The target is Transgelin-3 from Pectinidae.

Target sequence: MSTRATKSGAAWSNEKKMEENYDREDAQGTPKHIINWINSVMSGEKDYVECKDTDWKSLCTFLRDGVILCKFINILLAKEEKPKVLFSKKCANSFAAMTNIENFNKGCETYGLAKEFSFQSGDLWELRKGPFYNVINCLHSLGFTANSKSYIPAYAGEITKYADRD

Starting binder: SEDARRYRRIINVLRAMRRALRRQAGRGNEPARRLLPRVERLLQMARQRADLEDLLRRVFEVQDEFIEIMEAAGGEDLEEFAQSDFFQ

Computed backbone of the complex, before any changes:
């Protein structure tokens, strides 16, 4: 079996393809594994409130201003004795949020994540399902990177399974 | 360039803070009047393309103080600032 490109692919938006990729990861439980991992890493942090919902919009909203992501990557970086990223804890505006998100991606690169897994700040800030796949893909790959460094708590996500090709 | 866009965003956020601080200083707010020279210095540094990471650190420090000043003054200027869009 093989997956074929659609015959009218030119009429199909890239965003629709990203939404399908998100749904594939969701069917495998990837967003649940990601938030469970973030909650576990962040459980010792003062004032941390867990995200318990796993739908894409709840997750996107939870991460939106980049504060949690920056705190999260800084915990990973500290274990590796690498420099922490700068971020705005108060996040009073979109400038602070966009800067936090950009600095999170720089932190991922410093941690050892391959650059092709980084995402644009708008992929998170704009609250759109398709672009949010790029964020999930980044965090999924970060989880495996952390596992390769024997980080505890371990990321429990599964390697992405693609449908057999027709 | 990406760096040029980042400096523009910094300049825009500093100008917004300066505008609000000038209003409060004109109303006799001494903490606002004292913060203004630091904002002007950061604007100068941004226009001169000072090291971006050091500049951002200083901008966030000033922004934290700015937020405290605006909250103490009643929060109206803080709400205007928070609604500004610096994405572009």
């Amino acid at each position: 079996m093989s997956t074929r490109a659609t015959k009218s692919g030119a009429a199909w938006s890239n965003e629709k393809k990203m939404e399908e990729n998100y749904d594939r990861e969701d069917a495998q439980g990837t967003p649940k594994h990601i938030i469970n991992w973030i909650n576990s890493v962040m459980s010792g942090e003062k004032d941390y409130v867990e995200c318990k919902d796993t739908d894409w919009k709840s997750l996107c909203t939870f991460l939106r201003d980049g504060v949690i992501l920056c705190k999260f990557i800084n915990i990973l970086l500290a274990k590796e004795e690498k420099p922490k990223v700068l971020f705005s804890k108060k996040c009073a505006n979109s400038f602070a949020a966009m800067t936090n998100i950009e600095n999170f991606n720089k932190g991922c690169e410093t941690y050892g994540l391959a650059k092709e897994f980084s995402f644009q700040s708008g992929d998170l800030w704009e609250l759109r399902k398709g672009p949010f796949y790029n964020v999930i893909n980044c965090l999924h790959s970060l989880g495996f990177t952390a596992n390769s460094k024997s980080y505890i708590p371990a990321y429990a996500g599964e390697i992405t399974k693609y449908a057999d090709r027709d | 360039s990406e760096d040029a866009r980042r400096y523009r965003r910094i300049i825009n956020v500093l100008r917004a803070m300066r505008r609000a601080l000038r209003r409060q200083a004109g109303r006799g707010n001494e903490p606002a009047r004292r913060l203004l020279p630091r904002v002007e210095r950061l604007l100068q540094m941004a226009r001169q393309r000072a090291d971006l990471e050091d500049l951002l650190r200083r901008v966030f420090e000033v922004q934290d103080e700015f937020i405290e000043i605006m909250e103490a003054a009643g929060g109206e200027d803080l709400e205007e600032f928070a609604q500004s869009d610096f994405f572009q």

All structures and outcomes below are computed predictions, and none has been checked in the lab.

## Variant 1

F60S/A82L/F87W was predicted to make a much looser binder than the starting design, which stayed the template (the best design so far). Binder Phe60, in helix 3, had rested against target Leu86, Phe87, Ser88, Phe95 and Thr99. The binder's own Phe87, in the tail loop, had met target Met98, and its Ala82 had grazed target Ala92 and Asn93. The variant could not be placed reliably. Serine probably left a hydrophobic patch uncovered, though the other mutations may have contributed.

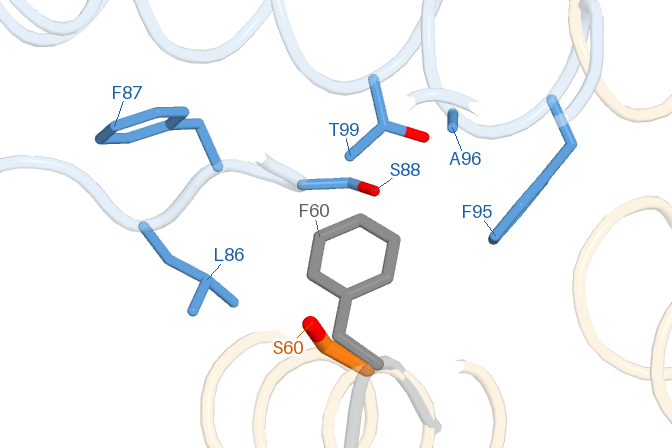
F60S overlaid on the earlier pose, with the old side chain gray, the new one orange, and target residues including Leu86, Phe87 and Phe95 blue. Throughout, dashed lines are the polar contacts of just the one model drawn; the description keeps to bonds found in a majority of the models.

## Variant 2

With D64S/F81M, modelled binding got much worse. In the template, Asp64 in helix 3 lay against target Lys90, and Phe81 in helix 4 against target Asn93. No dependable pose emerged. Either removing an acid beside a lysine or trading a rigid ring for a flexible chain could have been responsible.

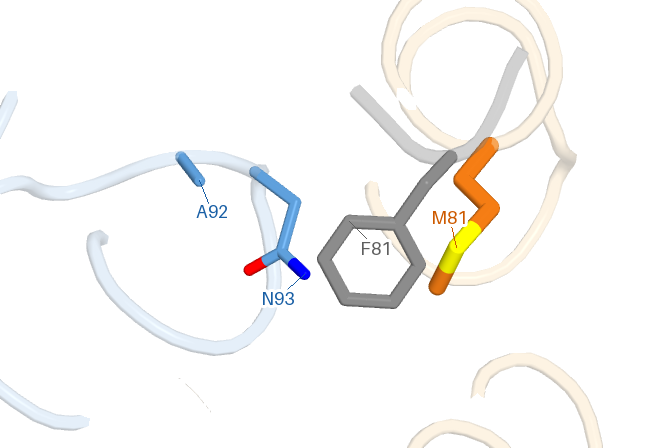
F81M overlaid on the earlier pose, beside target Ala92 and Asn93.

## Variant 3

Once I10T/A82E was in the sequence, predicted affinity was higher, and this became the template. In helix 1, the smaller Thr10 only brushed target Phe95, where isoleucine had made full contact. Binder Glu82 remained peripheral, just reaching target Ala92. Elsewhere, binder Phe60 gained target Ala96, while binder Ile67 lost target Lys90. A small reseating may have helped, but the mutated residues' own contacts did not explain the gain.

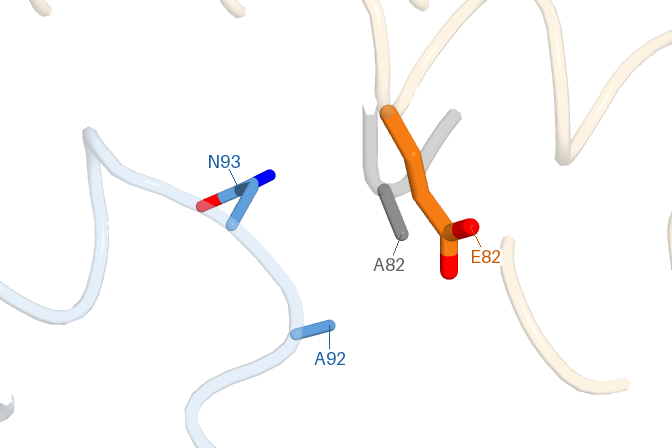
A82E with target Ala92 and Asn93.

## Variant 4

R9Y/T10L/Q63H was expected to bind far more loosely than the template. Binder Arg9, in helix 1, had leaned on target Phe95 and Met98 and formed a salt bridge with Glu102. Binder Thr10 had skimmed target Phe95, and Gln63 in helix 3 had hydrogen-bonded to target Asn93. The new placement was uncertain. Tyrosine cannot replace arginine's charge, so the lost salt bridge was one plausible cause.

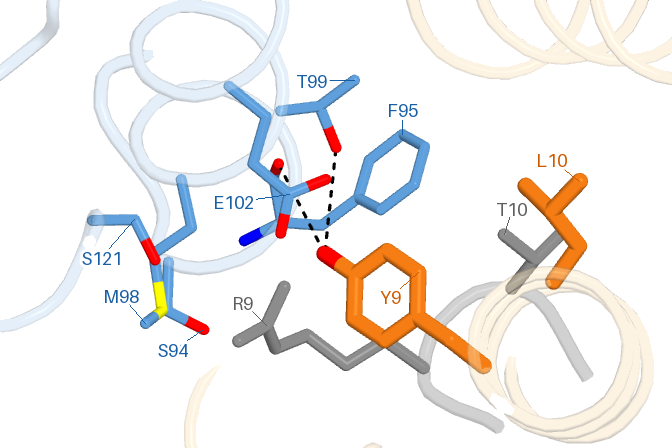
R9Y and T10L near target Phe95, Met98 and Glu102.

## Variant 5

For E2Y/F60H, computed binding got much worse, with no trustworthy pose. Replacing binder Glu2 in helix 1 removed a negative charge near target Glu102, which seemed unlikely to hurt. Suspicion fell more on binder His60: its smaller, more polar ring was probably a poor match for target Leu86, Phe87 and Phe95.

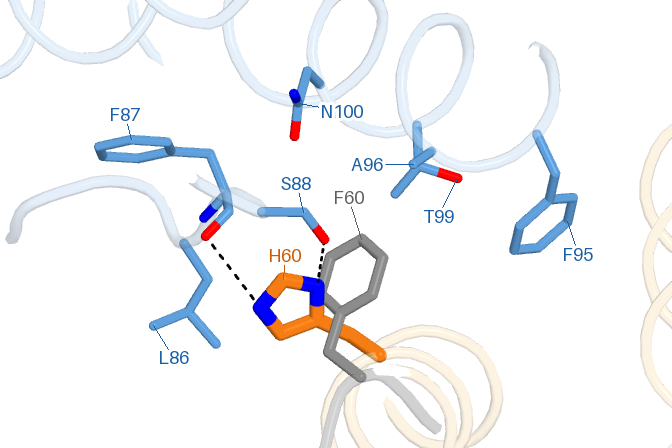
F60H among target Leu86, Phe87, Phe95 and Thr99.

## Variant 6

With R9T/L56W/Q63N/F86W in place, predicted affinity was far lower. Binder Leu56 in helix 3 had contacted target Phe95 and Thr99, and binder Phe86 in the tail had also met Phe95. Tryptophans may have crowded that ring, while the shorter binder Thr9 and Asn63 may have fallen short of target Glu102 and Asn93. Without a reliable structure, these explanations stayed open.

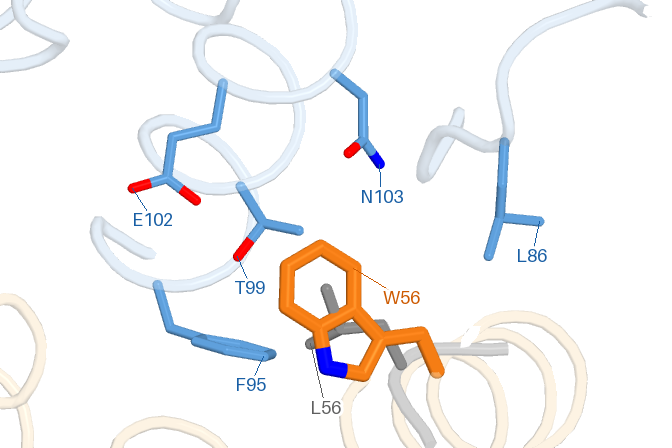
L56W near target Leu86, Phe95 and Thr99.

## Variant 7

R6H/F87D gave a looser binder than the template in the prediction. Binder Arg6, in helix 1, had formed a salt bridge with target Glu102 and a hydrogen bond with Asn103, whereas histidine hardly reached Glu102. Binder Phe87 had lain against target Met98 and Glu126, whereas aspartate only grazed Met98. Binder Leu56 also lost target Thr99. Both mutated sites gave up contact, so neither could be blamed alone.

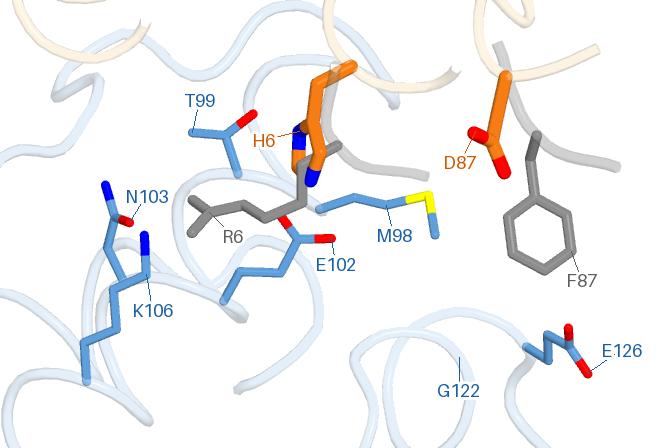
R6H and F87D with target Met98, Glu102, Asn103 and Glu126.

## Variant 8

When it came to E2Y/V13N/F86T, modelled binding got better, and all three mutations were carried forward. Binder Asn13, in helix 1, kept valine's contact with target Phe95 and added a hydrogen bond to Asn93. Binder Tyr2 removed a like charge near target Glu102, and binder Thr86 still reached Phe95. Binder Thr10 settled against that ring as Val59 left it, and Arg6 no longer sat close to target Lys106. The new hydrogen bond and reduced repulsion may both have helped.

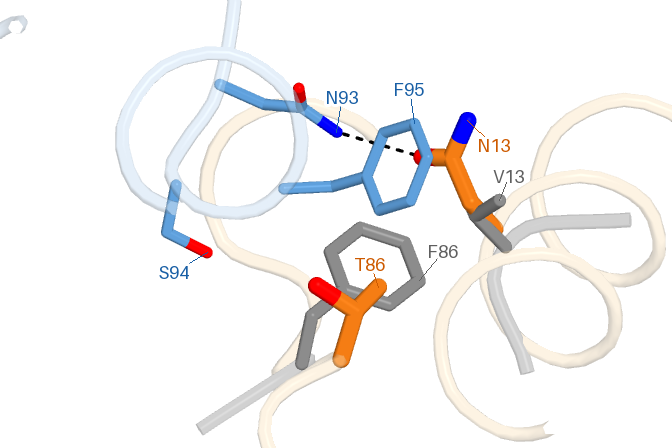
F86T and V13N around target Asn93, Ser94 and Phe95.

## Variant 9

Once R6E/I67F/F81V was introduced, expected affinity was much lower, and the binder's position became uncertain. Binder Glu6 put an acid where arginine had paired with target Glu102, probably turning attraction into repulsion. Binder Ile67 in helix 3 had fitted against target Lys90 and Ala92, where a ring may have been too bulky. Valine also offered target Asn93 less surface than binder Phe81 had.

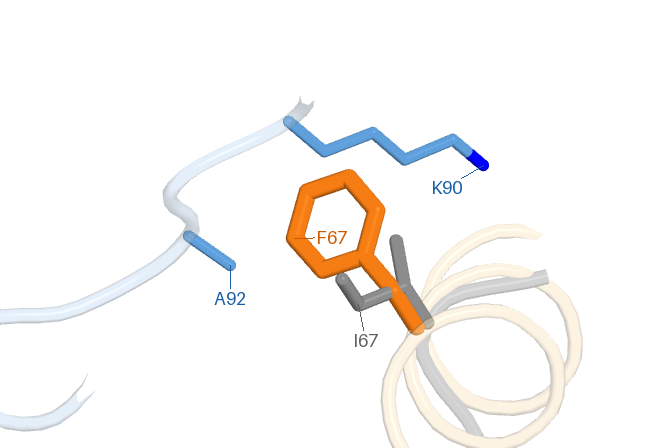
I67F overlaid on the earlier pose, beside target Lys90 and Ala92.

## Variant 10

N13W/E82V was predicted to loosen binding relative to the template. Binder Trp13 spread across target Phe95, Ala96 and Thr99 but gave up the hydrogen bond to Asn93, while binder Val82 stayed marginal. Binder Asn12 gained target Phe95, and binder Gln63 hydrogen-bonded to target Ser88. However, binder Thr10 and Phe60 lost target Phe95 and Ala96, respectively. The added contacts apparently did not repay those they displaced.

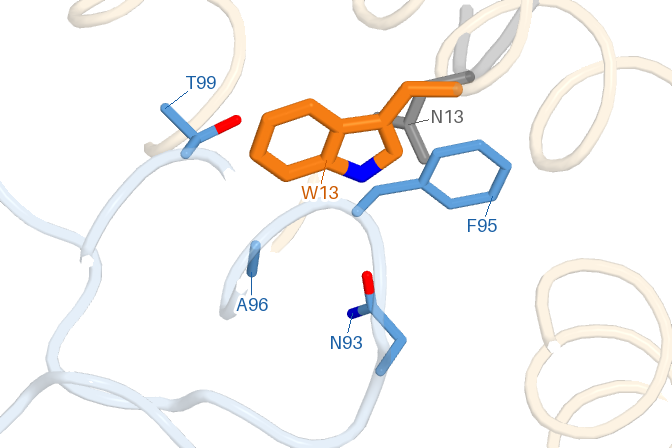
N13W with target Asn93, Phe95, Ala96 and Thr99.

## Variant 11

With Y2A/R6Q/F60E/F81I, computed binding got far worse, leaving no credible pose. Binder Tyr2 had made little contact, so the other sites were likelier causes. Binder Glu60 brought a charge to the position facing the target's hydrophobic patch, Gln6 could not form a salt bridge with target Glu102, and Ile81 removed the ring beside target Asn93.

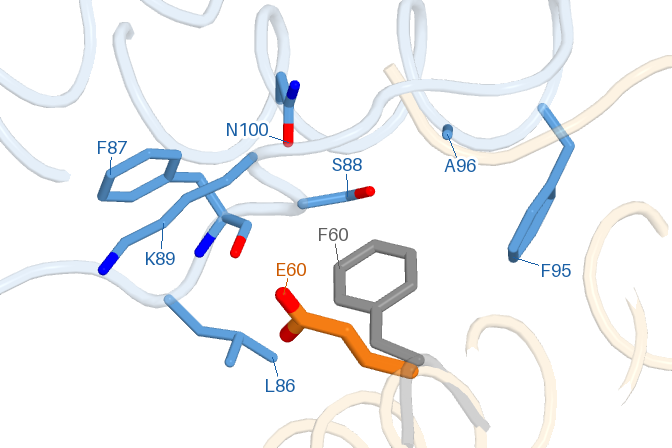
F60E overlaid on the earlier pose, among target Leu86, Phe87, Ser88 and Phe95.

## Variant 12

After Y2R/T10F/I67Y/F81H, predicted affinity was much lower. Large rings replaced binder Thr10, next to target Phe95, and binder Ile67, next to target Lys90 and Ala92. Crowding was plausible, but the complex was too uncertain to show it. The binder had also exchanged Phe81 for a more polar ring and gained a charge at peripheral position 2.

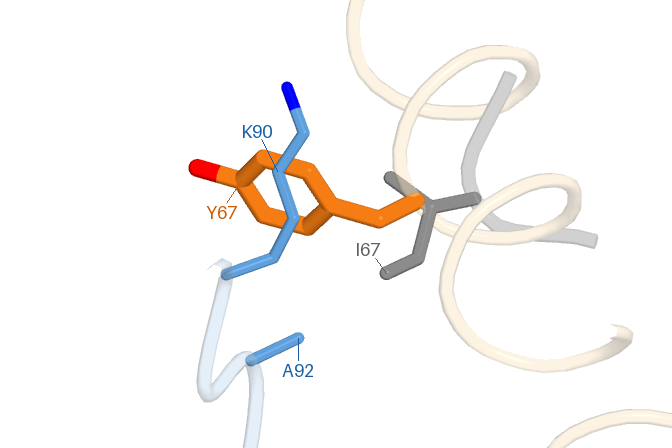
I67Y beside target Lys90 and Ala92.

## Variant 13

R9V/F60N was computed to make a far looser binder than the template, with no settled pose. Valine could not reproduce binder Arg9's salt bridge with target Glu102. Asparagine was small and polar where binder Phe60 had covered target Leu86, Phe87 and Phe95. Either loss might have been enough.

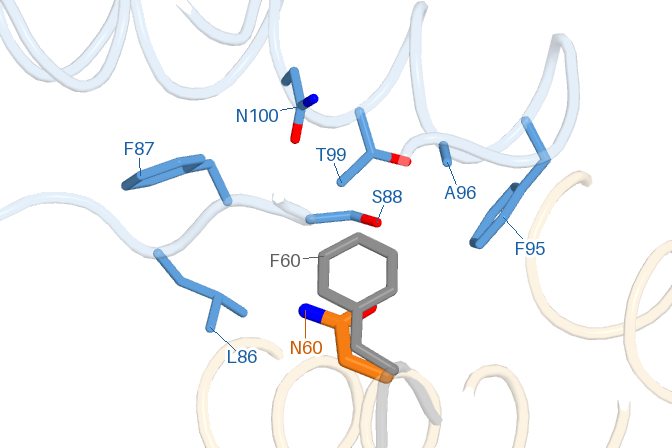
F60N overlaid on the earlier pose, near target Leu86, Phe87, Phe95 and Ala96.

## Variant 14

For Y2E/Q63M, modelled binding got better, making this the new template. Binder Gln63 had only skimmed target Ala92, Asn93, Phe95 and Ala96, whereas methionine sat against Phe95. Binder position 2 returned to glutamate and had no lasting target contact. A flexible, nonpolar chain meeting an aromatic ring was the likelier explanation, although Q63M was not tried alone.

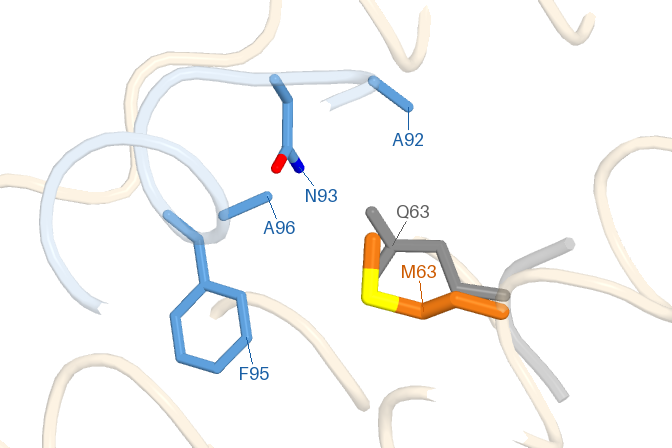
Q63M with target Ala92, Asn93, Phe95 and Ala96.

## Variant 15

Once R9Y/T10I/N13V/F60L was in the sequence, expected affinity was far lower, and no reliable complex emerged. Binder Ile10 and Val13 restored starting residues, at the cost of the side chain that hydrogen-bonded to target Asn93. Since both had been tolerated earlier, the stronger suspects were the loss of binder Arg9's charge and Phe60's ring. Leucine, though hydrophobic, may not have spanned the target surface from Leu86 to Thr99.

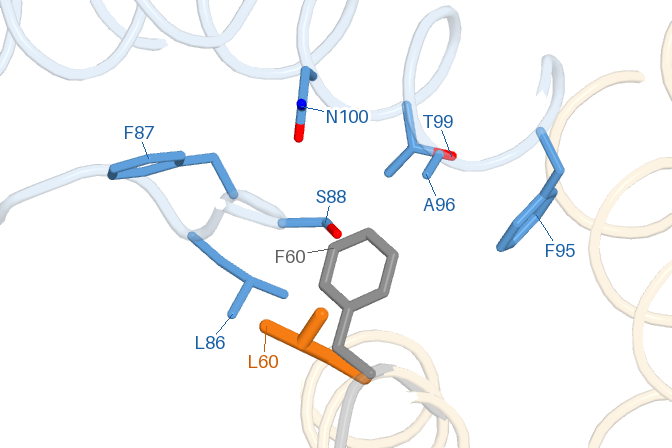
F60L overlaid on the earlier pose, among target Leu86, Phe87, Ala96 and Thr99.

## Variant 16

R15Q/A20L/Q83R/F87A was predicted to make a tighter binder than the template, and was kept. Binder positions 15 and 20 in helix 1 and 83 in helix 4 had no persistent target contact before or after. Binder Ala87 retained target Met98 and added Ser94, while binder Thr86 traded its packing against target Phe95 for a hydrogen bond to Asn93. A smaller side chain may have let the tail sit closer, but the other mutations could have acted indirectly.

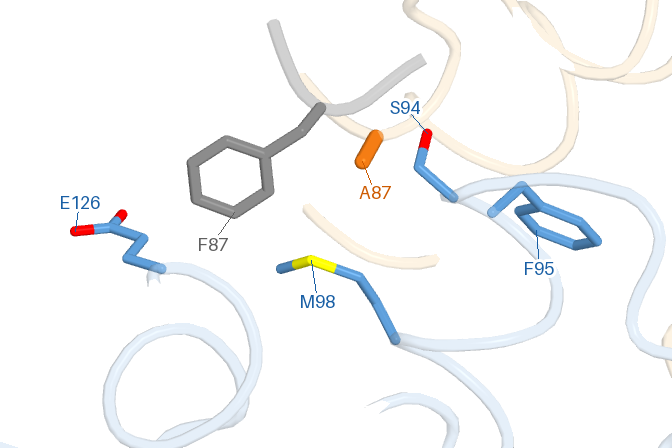
F87A near target Ser94, Phe95, Met98 and Glu126.

## The final design

Variant 16 was the best overall, with predicted binding far better than the start. It carried I10T/V13N/R15Q/A20L/Q63M/A82E/Q83R/F86T/F87A.

Final binder: SEDARRYRRTINNLQAMRRLLRRQAGRGNEPARRLLPRVERLLQMARQRADLEDLLRRVFEVMDEFIEIMEAAGGEDLEEFERSDTAQ

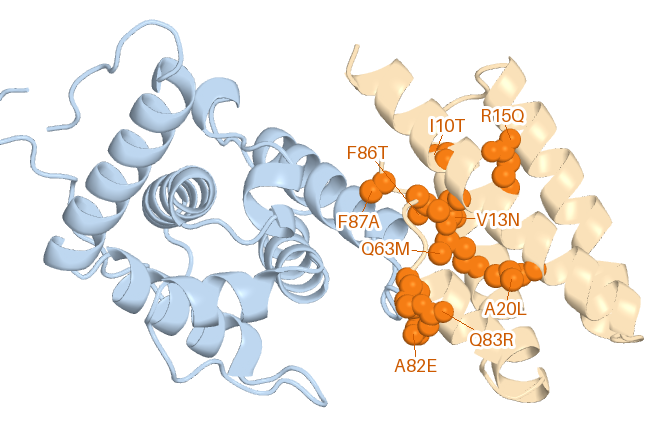
The whole final complex, with the target pale blue, the binder pale orange, and side chains that differ from the start as orange spheres.

## What the target wants

The predictions favored surrounding target Phe95 with modest-sized or flexible side chains, supplied here by binder Arg9, Thr10, Asn13, Leu56, Val59 and Met63. Next to these, they favored binder Phe60 over target Leu86, Phe87, Ser88, Ala96 and Thr99, with binder Ile67 and Phe81 along the target loop containing Lys90, Ala92 and Asn93. Every variant that replaced binder Arg9, Phe60 or Phe81 fared far worse, although each carried other mutations too.

On the polar side, the predictions favored arginines at binder positions 6 and 9 to pair with target Glu102, and small hydrogen-bonding residues, Asn13 and Thr86, to meet target Asn93. Alanine sufficed at binder position 87.

The changes to avoid, as far as combined mutations could show, were losing those arginines, placing acids at binder positions 6, 60 or 87, giving up phenylalanine at 60 or 81, and adding bulky rings at 10, 13, 56 or 67.